Researcher: How does a small helical binder cover a surface where greasy side chains lie among arginines and exposed loop backbone? The target is an Actinomycetes protein containing a type I restriction modification DNA specificity domain.

Target sequence: MFIPDVFDTMAASKSWYDRVHLVQGPGRNLYLSQTQAANSIADVVADQTGQKERGNCITVTLKTQATFYQPAPFYTAQNFLIFRHKRLDEASGLFLVTTMRRALQKFSWGYGVSMARLRATRIMVPVTTDADGETVVDWAGMAQYGRALRVRAERRLEPVLEVA

Starting 70-residue minibinder: QKKFDFSSKELTEFPHLILKDWIQYLLSRALAELKLKEKAIKNGGGGGFDDDEIEKEKSFEKKLEKFIEQ

Predicted structure:
């Protein structure tokens, strides 16, 4: 299924700032960059002039194709795309991040992503049949599967997170 | 639908990928909480511990990266 057909919206971040213009100081606001580390989180900053992007979305960085589920509100650097759906949650989000990363592997620093190339990109998603016989994305199945794998992940991390 | 026509090997690989992505996600959320605590300490005027939190954060992230690569 094409990426735009899976989500309700795909739009550039409206809450972006160049890092040199960030207002520093007291605050609990996440600033995301093109980094593929730490869920794209590059800094914690004070309130900026604009509203944060709402959480519960998937972010894709155009230069690095860093693909993450974002549970909390945030500010971004330039060149962020934000994907939203009314059925999106953390569990279905991690499922979609995994299949999106597989599909985005064809992009690199030498063959970058664009809006047009993303619109033409297909991802593998589970489907089901609705009451009208139409094939639709199986959001409930993705969430159920994602929750099951979260339990396994938590067990792998239990010794590490207990030390912290 | 057609996703179950694939071999059991193809179905086996996806669980490993999503498990790795969950582990990285959960670790990054823990790291975000450390970064938020570090910032609160620094800006709250009690902040004699910024170097300790930074080194702990960096060491934790490095340890987690090695764990995932196994």
């Amino acid at each position: 299924m094409f990426i735009p057909d899976v989500f309700d919206t795909m739009a550039a971040s409206k809450s972006w700032y160049d890092r040199v213009h960030l207002v520093q100081g007291p605050g609990r606001n996440l600033y995301l960059s093109q980094t593929q580390a730490a869920n794209s989180i590059a800094d914690v900053v004070a309130d900026q002039t604009g509203q944060k992007e709402r959480g519960n979305c998937i972010t894709v960085t155009l230069k690095t194709q860093a693909t993450f589920y974002q549970p909390a509100p945030f500010y971004t650097a330039q060149n962020f795309l934000i994907f939203r759906h009314k059925r999106l949650d953390e569990a279905s989000g991690l499922f979609l991040v995994t299949t999106m990363r597989r599909a985005l592997q064809k992009f690199s620093w030498g063959y970058g992503v664009s809006m047009a190339r993303l619109r033409a990109t297909r991802i593998m998603v589970p489907v089901t049949t609705d009451a009208d016989g139409e094939t639709v994305v199986d959001w409930a199945g993705m969430a159920q599967y994602g929750r099951a794998l979260r339990v396994r992940a938590e067990r792998r991390l239990e010794p590490v997170l207990e030390v912290a | 639908q057609k996703k179950f026509d694939f071999s059991s090997k193809e179905l086996t690989e996806f669980p490993h990928l999503i498990l790795k992505d969950w582990i990285q996600y959960l670790l990054s959320r823990a790291l975000a909480e450390l970064k938020l605590k570090e910032k609160a300490i620094k800006n709250g005027g009690g902040g004699g511990f910024d170097d300790d939190e930074i080194e702990k954060e960096k060491s934790f992230e490095k340890k987690l990266e090695k764990f995932i690569e196994q």

Modeller: It has to bury nonpolar surface while leaving polar groups with partners or water. Every structure and outcome here is computed rather than measured. Each mutant changes the binder and is compared with the running best, initially the starting design.

Researcher: Is I23M with S28K a gain or a loss for binding?

Modeller: A large predicted loss. In the binder's first helix, Ile23 rests against target Ala153, Arg156 and Leu157, and Ser28 against target Ala38 and Asn39. Longer side chains may crowd these spots, but the mutant cannot be placed reliably.

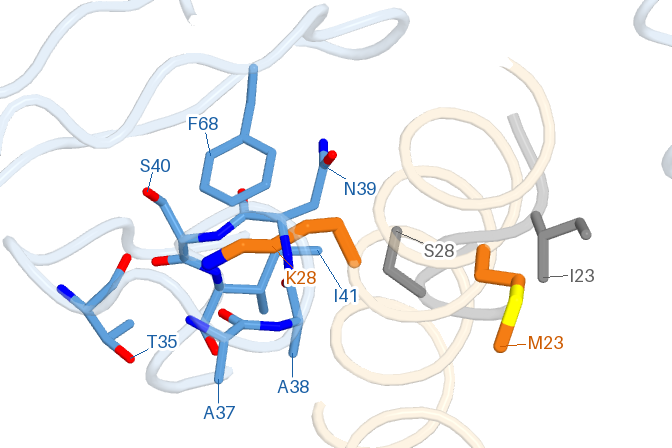
S28K and I23M laid onto the earlier pose near target Ala38 and Asn39, with old side chains gray, new ones orange and target residues blue. Only one of the repeated predictions is pictured each time, with dashes for its possible hydrogen bonds; only those that persist from model to model count as bonds in the text.

Researcher: With L17W and E33D, should we expect improvement?

Modeller: No, expect a steep decline. Binder Leu17 lies against target Arg102, while binder Glu33 only grazes target Arg28. Tryptophan may be too bulky, though no dependable pose confirms that.

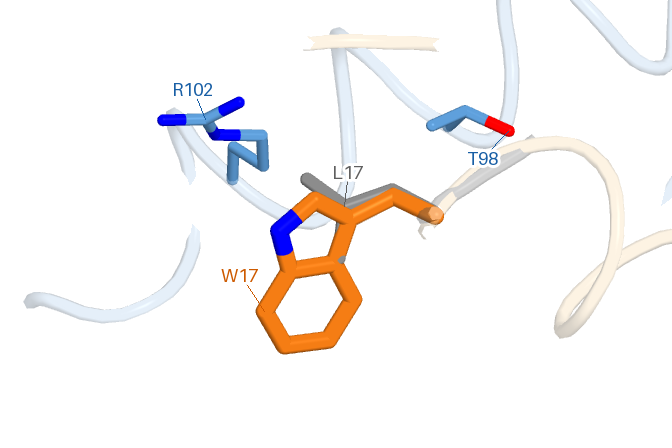
L17W beside target Thr98 and Arg102.

Researcher: In which direction do F14W, E33H and N43Q push binding?

Modeller: Downward, in the prediction. Binder Phe14 nestles among target Phe95, Thr98, Thr99 and Tyr145, and binder Asn43 hydrogen-bonds to the target's Gly25 backbone. Enlarging either could spoil its fit, but the new contacts are uncertain.

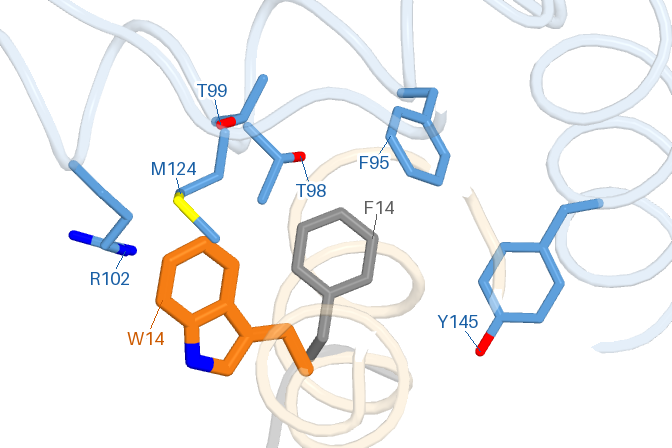
F14W among target Phe95, Thr98, Thr99 and Tyr145.

Researcher: Are S28L, L31R and E61D bad news?

Modeller: Yes, predicted binding suffers greatly, and the pose is unresolved. Binder Leu31 only brushes target Ala38, and Glu61, in the binder's second helix, has no lasting contact. Ser28 may need to stay small, though its change is not isolated.

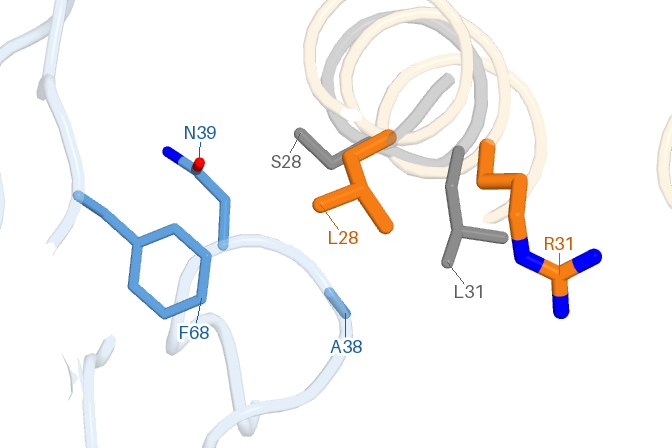
S28L and L31R near target Ala38, Asn39 and Phe68.

Researcher: Might the F14L, L26F mutant bind more poorly?

Modeller: Yes, poorer binding is expected. Binder Phe26 reaches beyond target Leu157 to Arg150, Ala153 and Glu154, but binder Leu14 retains only target Phe95. The packing lost with the ring at 14 may outweigh that gain.

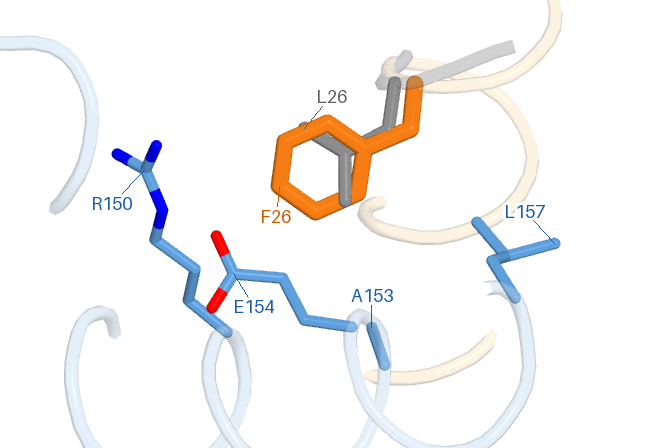
L26F beside target Arg150, Ala153, Glu154 and Leu157.

Researcher: Do I18T, D21E and F60L weaken binding?

Modeller: Yes, severely, as modelled. Binder Ile18 sits among target Phe95, Thr98, Tyr145 and Leu149, binder Asp21 forms a salt bridge with target Arg101, and binder Phe60 covers target Val160. No reliable pose emerges, but small, polar threonine plausibly suits that greasy patch poorly.

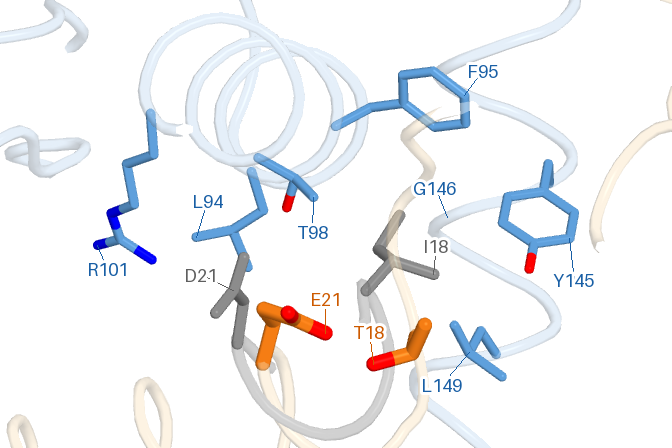
I18T and D21E near target Phe95, Thr98, Arg101 and Leu149.

Researcher: Is L36Y with N43S a gain or a loss?

Modeller: A predicted loss. Binder Leu36 fits against target Arg28, Leu30 and Val44. Tyrosine may fit less neatly, and serine may fall short of the target's Gly25 backbone, but the mutant's placement is unclear.

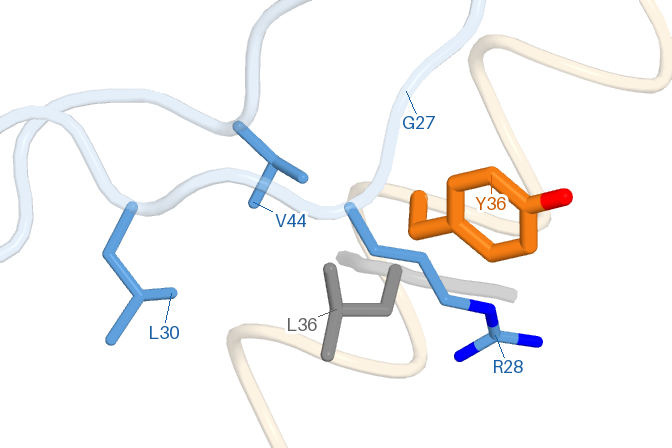
L36Y beside target Arg28, Leu30 and Val44.

Researcher: Should Y25L, L26F and R29E improve the binder?

Modeller: No, expect a large decline. Binder Tyr25 lies against target Tyr69 and Leu94 and hydrogen-bonds to Glu90, which leucine's side chain cannot do. R29E also reverses a charge beside target Pro71. Without a trustworthy pose, the causes remain unclear.

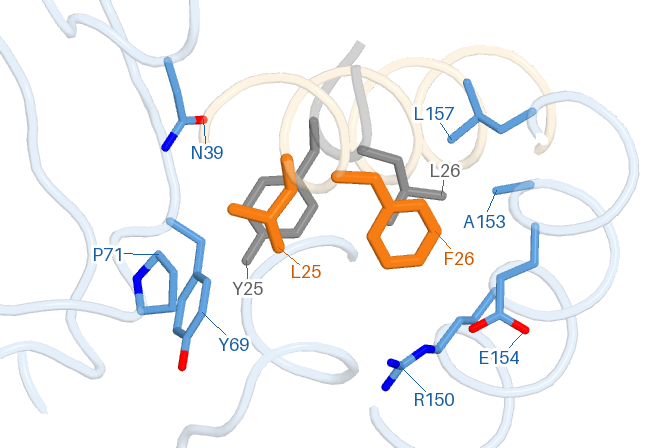
Y25L and L26F near target Tyr69, Pro71 and Leu157.

Researcher: Which way do W22M, L27F and E61D move binding?

Modeller: Sharply downward, by prediction, with no settled pose. Binder Trp22 spans target Leu94, Leu149 and Arg150 and hydrogen-bonds to the Gly146 backbone. Methionine lacks both its broad ring and its donor, a likely cost, although enlarging binder Leu27 against target Leu157 could contribute.

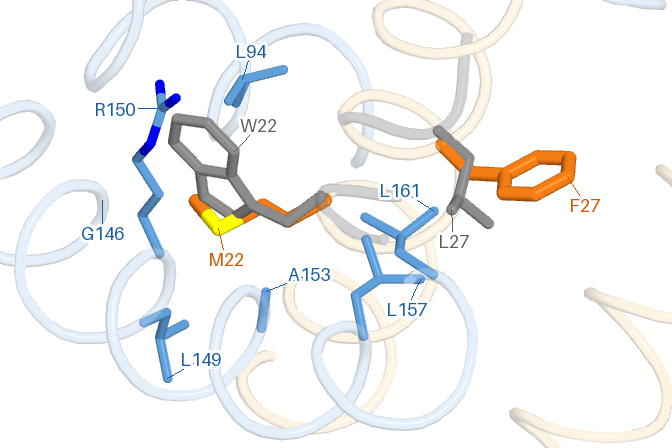
W22M and L27F near target Leu94, Gly146, Leu149 and Leu157.

Researcher: Do F14D, L17M and D21R spell trouble?

Modeller: Yes, computed binding suffers. The new geometry is uncertain, but Asp14 would bring charge to the target's Phe95 patch, and Arg21 would face target Arg101 with repulsion in place of attraction.

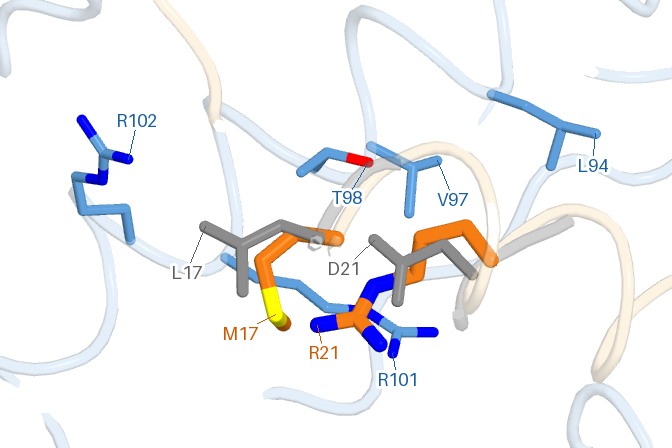
D21R and L17M near target Thr98, Arg101 and Arg102.

Researcher: Might E61D with F67K bind less well?

Modeller: Yes, weaker binding is expected. Binder Glu61 has no steady partner, and Phe67 only skims target Leu157. The mutant has no dependable pose, and these contacts do not explain the loss.

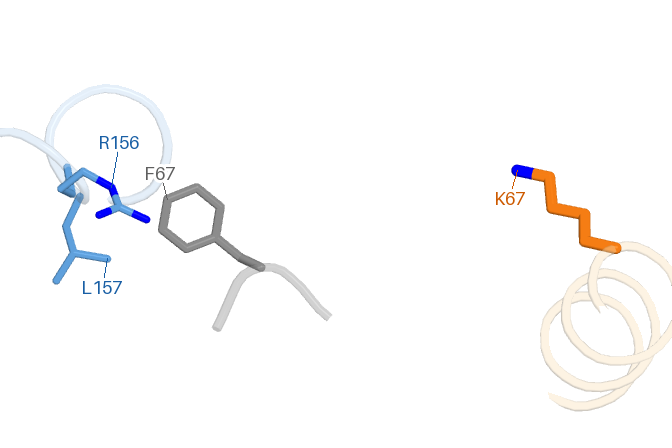
F67K laid onto the earlier pose near target Arg156 and Leu157.

Researcher: Do N43D and F67I weaken binding?

Modeller: No, they greatly strengthen predicted binding, and both enter the running best. Binder Asp43 stays against target Pro26 but hydrogen-bonds to the Gly27 backbone instead of Gly25. Binder Lys39 trades its bond to the target's Val44 backbone for bonds to Gly25 and Gly27. Binder Ile67 merely brushes target Val160, so the rearranged loop contacts seem the likelier cause, though neither change is isolated.

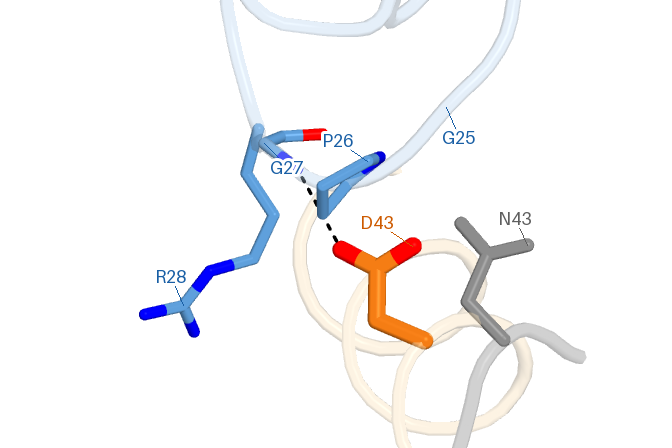
N43D beside target Gly25, Pro26, Gly27 and Arg28.

Researcher: Are K2L, P15R and I23Q a gain or a loss?

Modeller: A predicted gain, and all are carried forward. In the binder's opening loop, Lys2 has no stable contact, whereas Leu2 settles onto target Phe95, Pro126, Gly141 and Tyr145. That nonpolar burial may offset binder Arg15 approaching the like-charged target Arg152, and binder Gln23 giving up target Arg156.

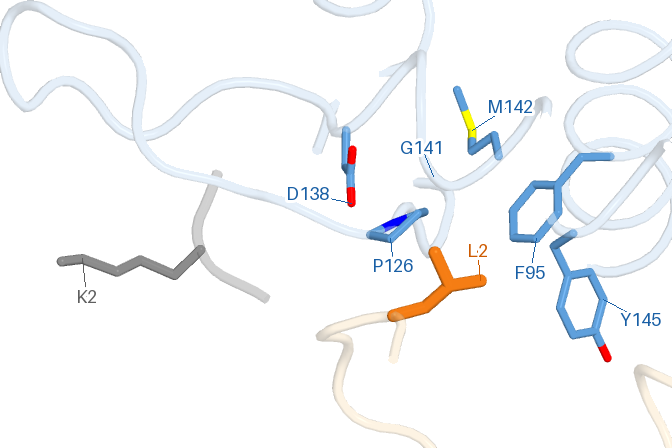
K2L near target Phe95, Pro126, Gly141 and Tyr145, with the old binder laid onto the new pose.

Researcher: If we introduce Y25W and L27H, should binding improve?

Modeller: No, expect a large decline. Binder Trp25 keeps tyrosine's partners and adds target Asn39, but binder His27 lets go of target Leu157. Binder Lys39 also loses its bond to target Gly27. Lost packing or a shift around the larger ring could be responsible.

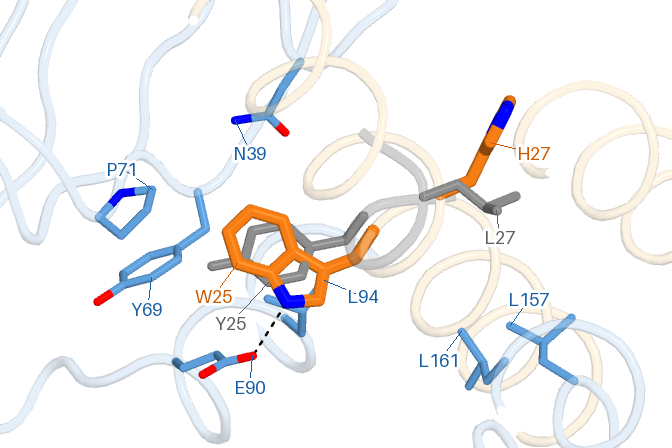
Y25W and L27H near target Asn39, Tyr69, Glu90 and Leu157.

Researcher: Where do L26P and K39L push binding?

Modeller: Far downward, as computed, leaving no credible pose. Proline may distort the binder helix where Leu26 meets target Ala153, Glu154 and Leu157. Leucine at 39 cannot supply lysine's hydrogen bonds to the target loop.

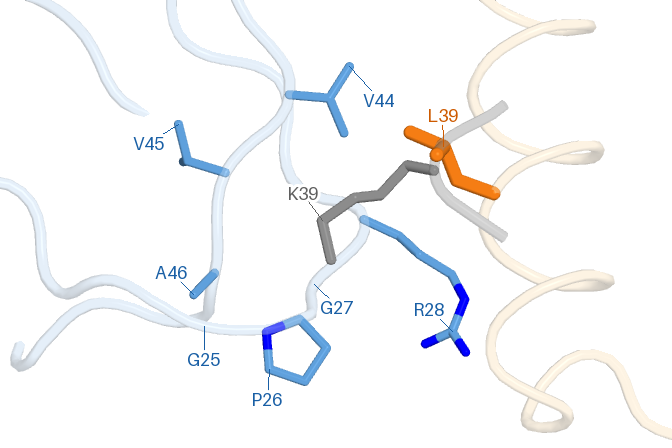
K39L beside target Gly25, Gly27, Arg28 and Val44.

Researcher: Are L19R, L31E and L36R bad news?

Modeller: Yes, predicted binding suffers badly. Binder Leu19 lies across target Leu149, Arg152, Ala153 and Arg156, while Arg19 holds none of them. Binder Arg36 loses target Leu30, and binder Glu31 stays peripheral. Both arginines replace leucines beside target arginines, suggesting repulsion as well as lost packing.

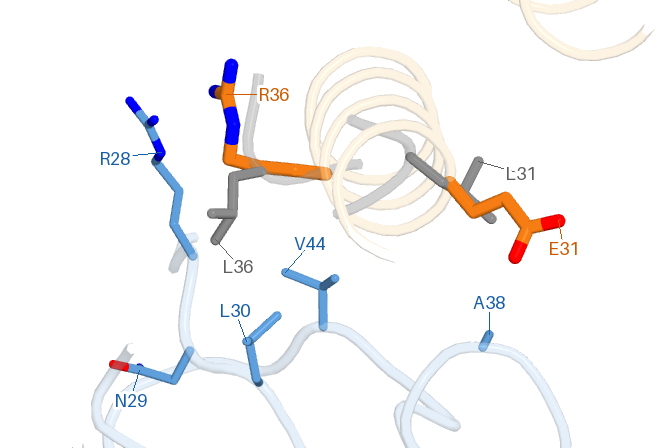
L36R and L31E near target Arg28, Leu30, Ala38 and Val44.

Researcher: Might K3N, F4M and I18L give poorer binding?

Modeller: No, better binding is expected, and this becomes the running best. Binder Asn3 keeps the backbone hydrogen bond to target Val127 and now also rests against it. Met4 adds target Met124 and Leu18 adds target Leu94, each retaining the earlier partners. A closer fit may explain the shared gain.

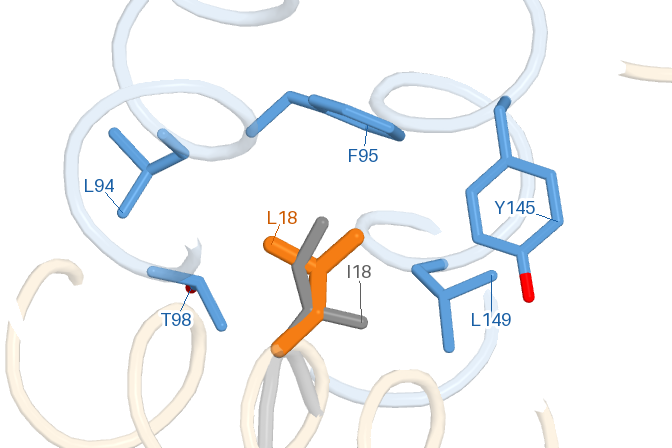
I18L among target Leu94, Phe95, Thr98, Tyr145 and Leu149.

Researcher: Do D21T, W22I and L36F weaken binding?

Modeller: Yes, in the prediction they do. Binder Thr21 hydrogen-bonds to target Thr98 and Arg101 but forfeits the salt bridge. Binder Ile22 loses target Glu90, Ala91 and the Gly146 bond. Binder Phe36 keeps leucine's partners, so the other changes seem likelier causes.

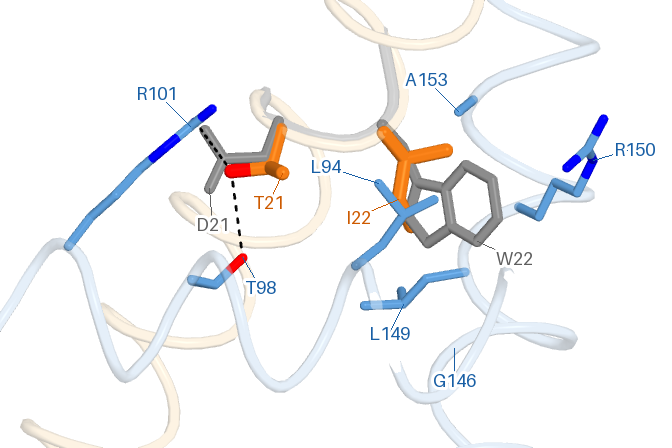
W22I and D21T near target Leu94, Thr98, Arg101 and Gly146.

Researcher: Which design is best overall?

Modeller: The one carrying K2L, K3N, F4M, P15R, I18L, I23Q, N43D and F67I, predicted to bind far better than the start.

Final sequence: QLNMDFSSKELTEFRHLLLKDWQQYLLSRALAELKLKEKAIKDGGGGGFDDDEIEKEKSFEKKLEKIIEQ

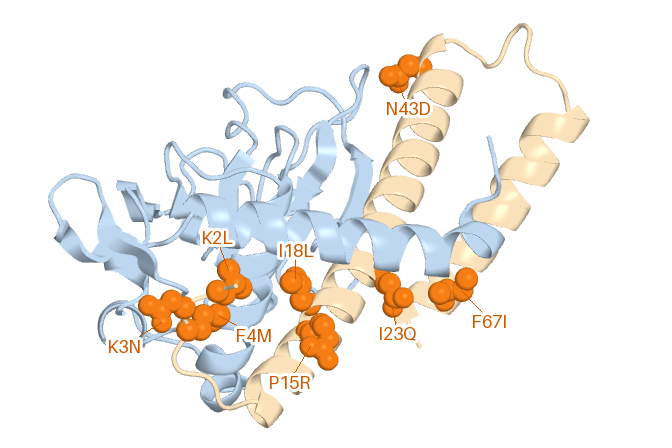
The whole final complex, with the target pale blue, the binder pale orange and side chains that differ from the start as orange spheres.

Researcher: What does this target want from a binder?

Modeller: The predictions favor a nonpolar helix face, with binder Phe14, Leu18, Leu19, Leu26 and Leu27 covering the target helices that bear Phe95, Leu149 and Leu157. Binder Leu2 and Met4 extend that cover toward target Pro126, and binder Leu36 covers target Leu30 and Val44.

They also favor well-placed polar groups: Trp22 donating to the target's Gly146 backbone, Tyr25 bonding to target Glu90, Asp21 pairing with target Arg101, and Lys39 and Asp43 holding the target's Gly25 to Gly27 loop.

Because the changes come in groups, each preference is an inference. The predictions argue against positive charge at binder positions 19, 21 and 36, bulk at 28, proline within the binding helix, and removing the rings at 14, 22 and 25.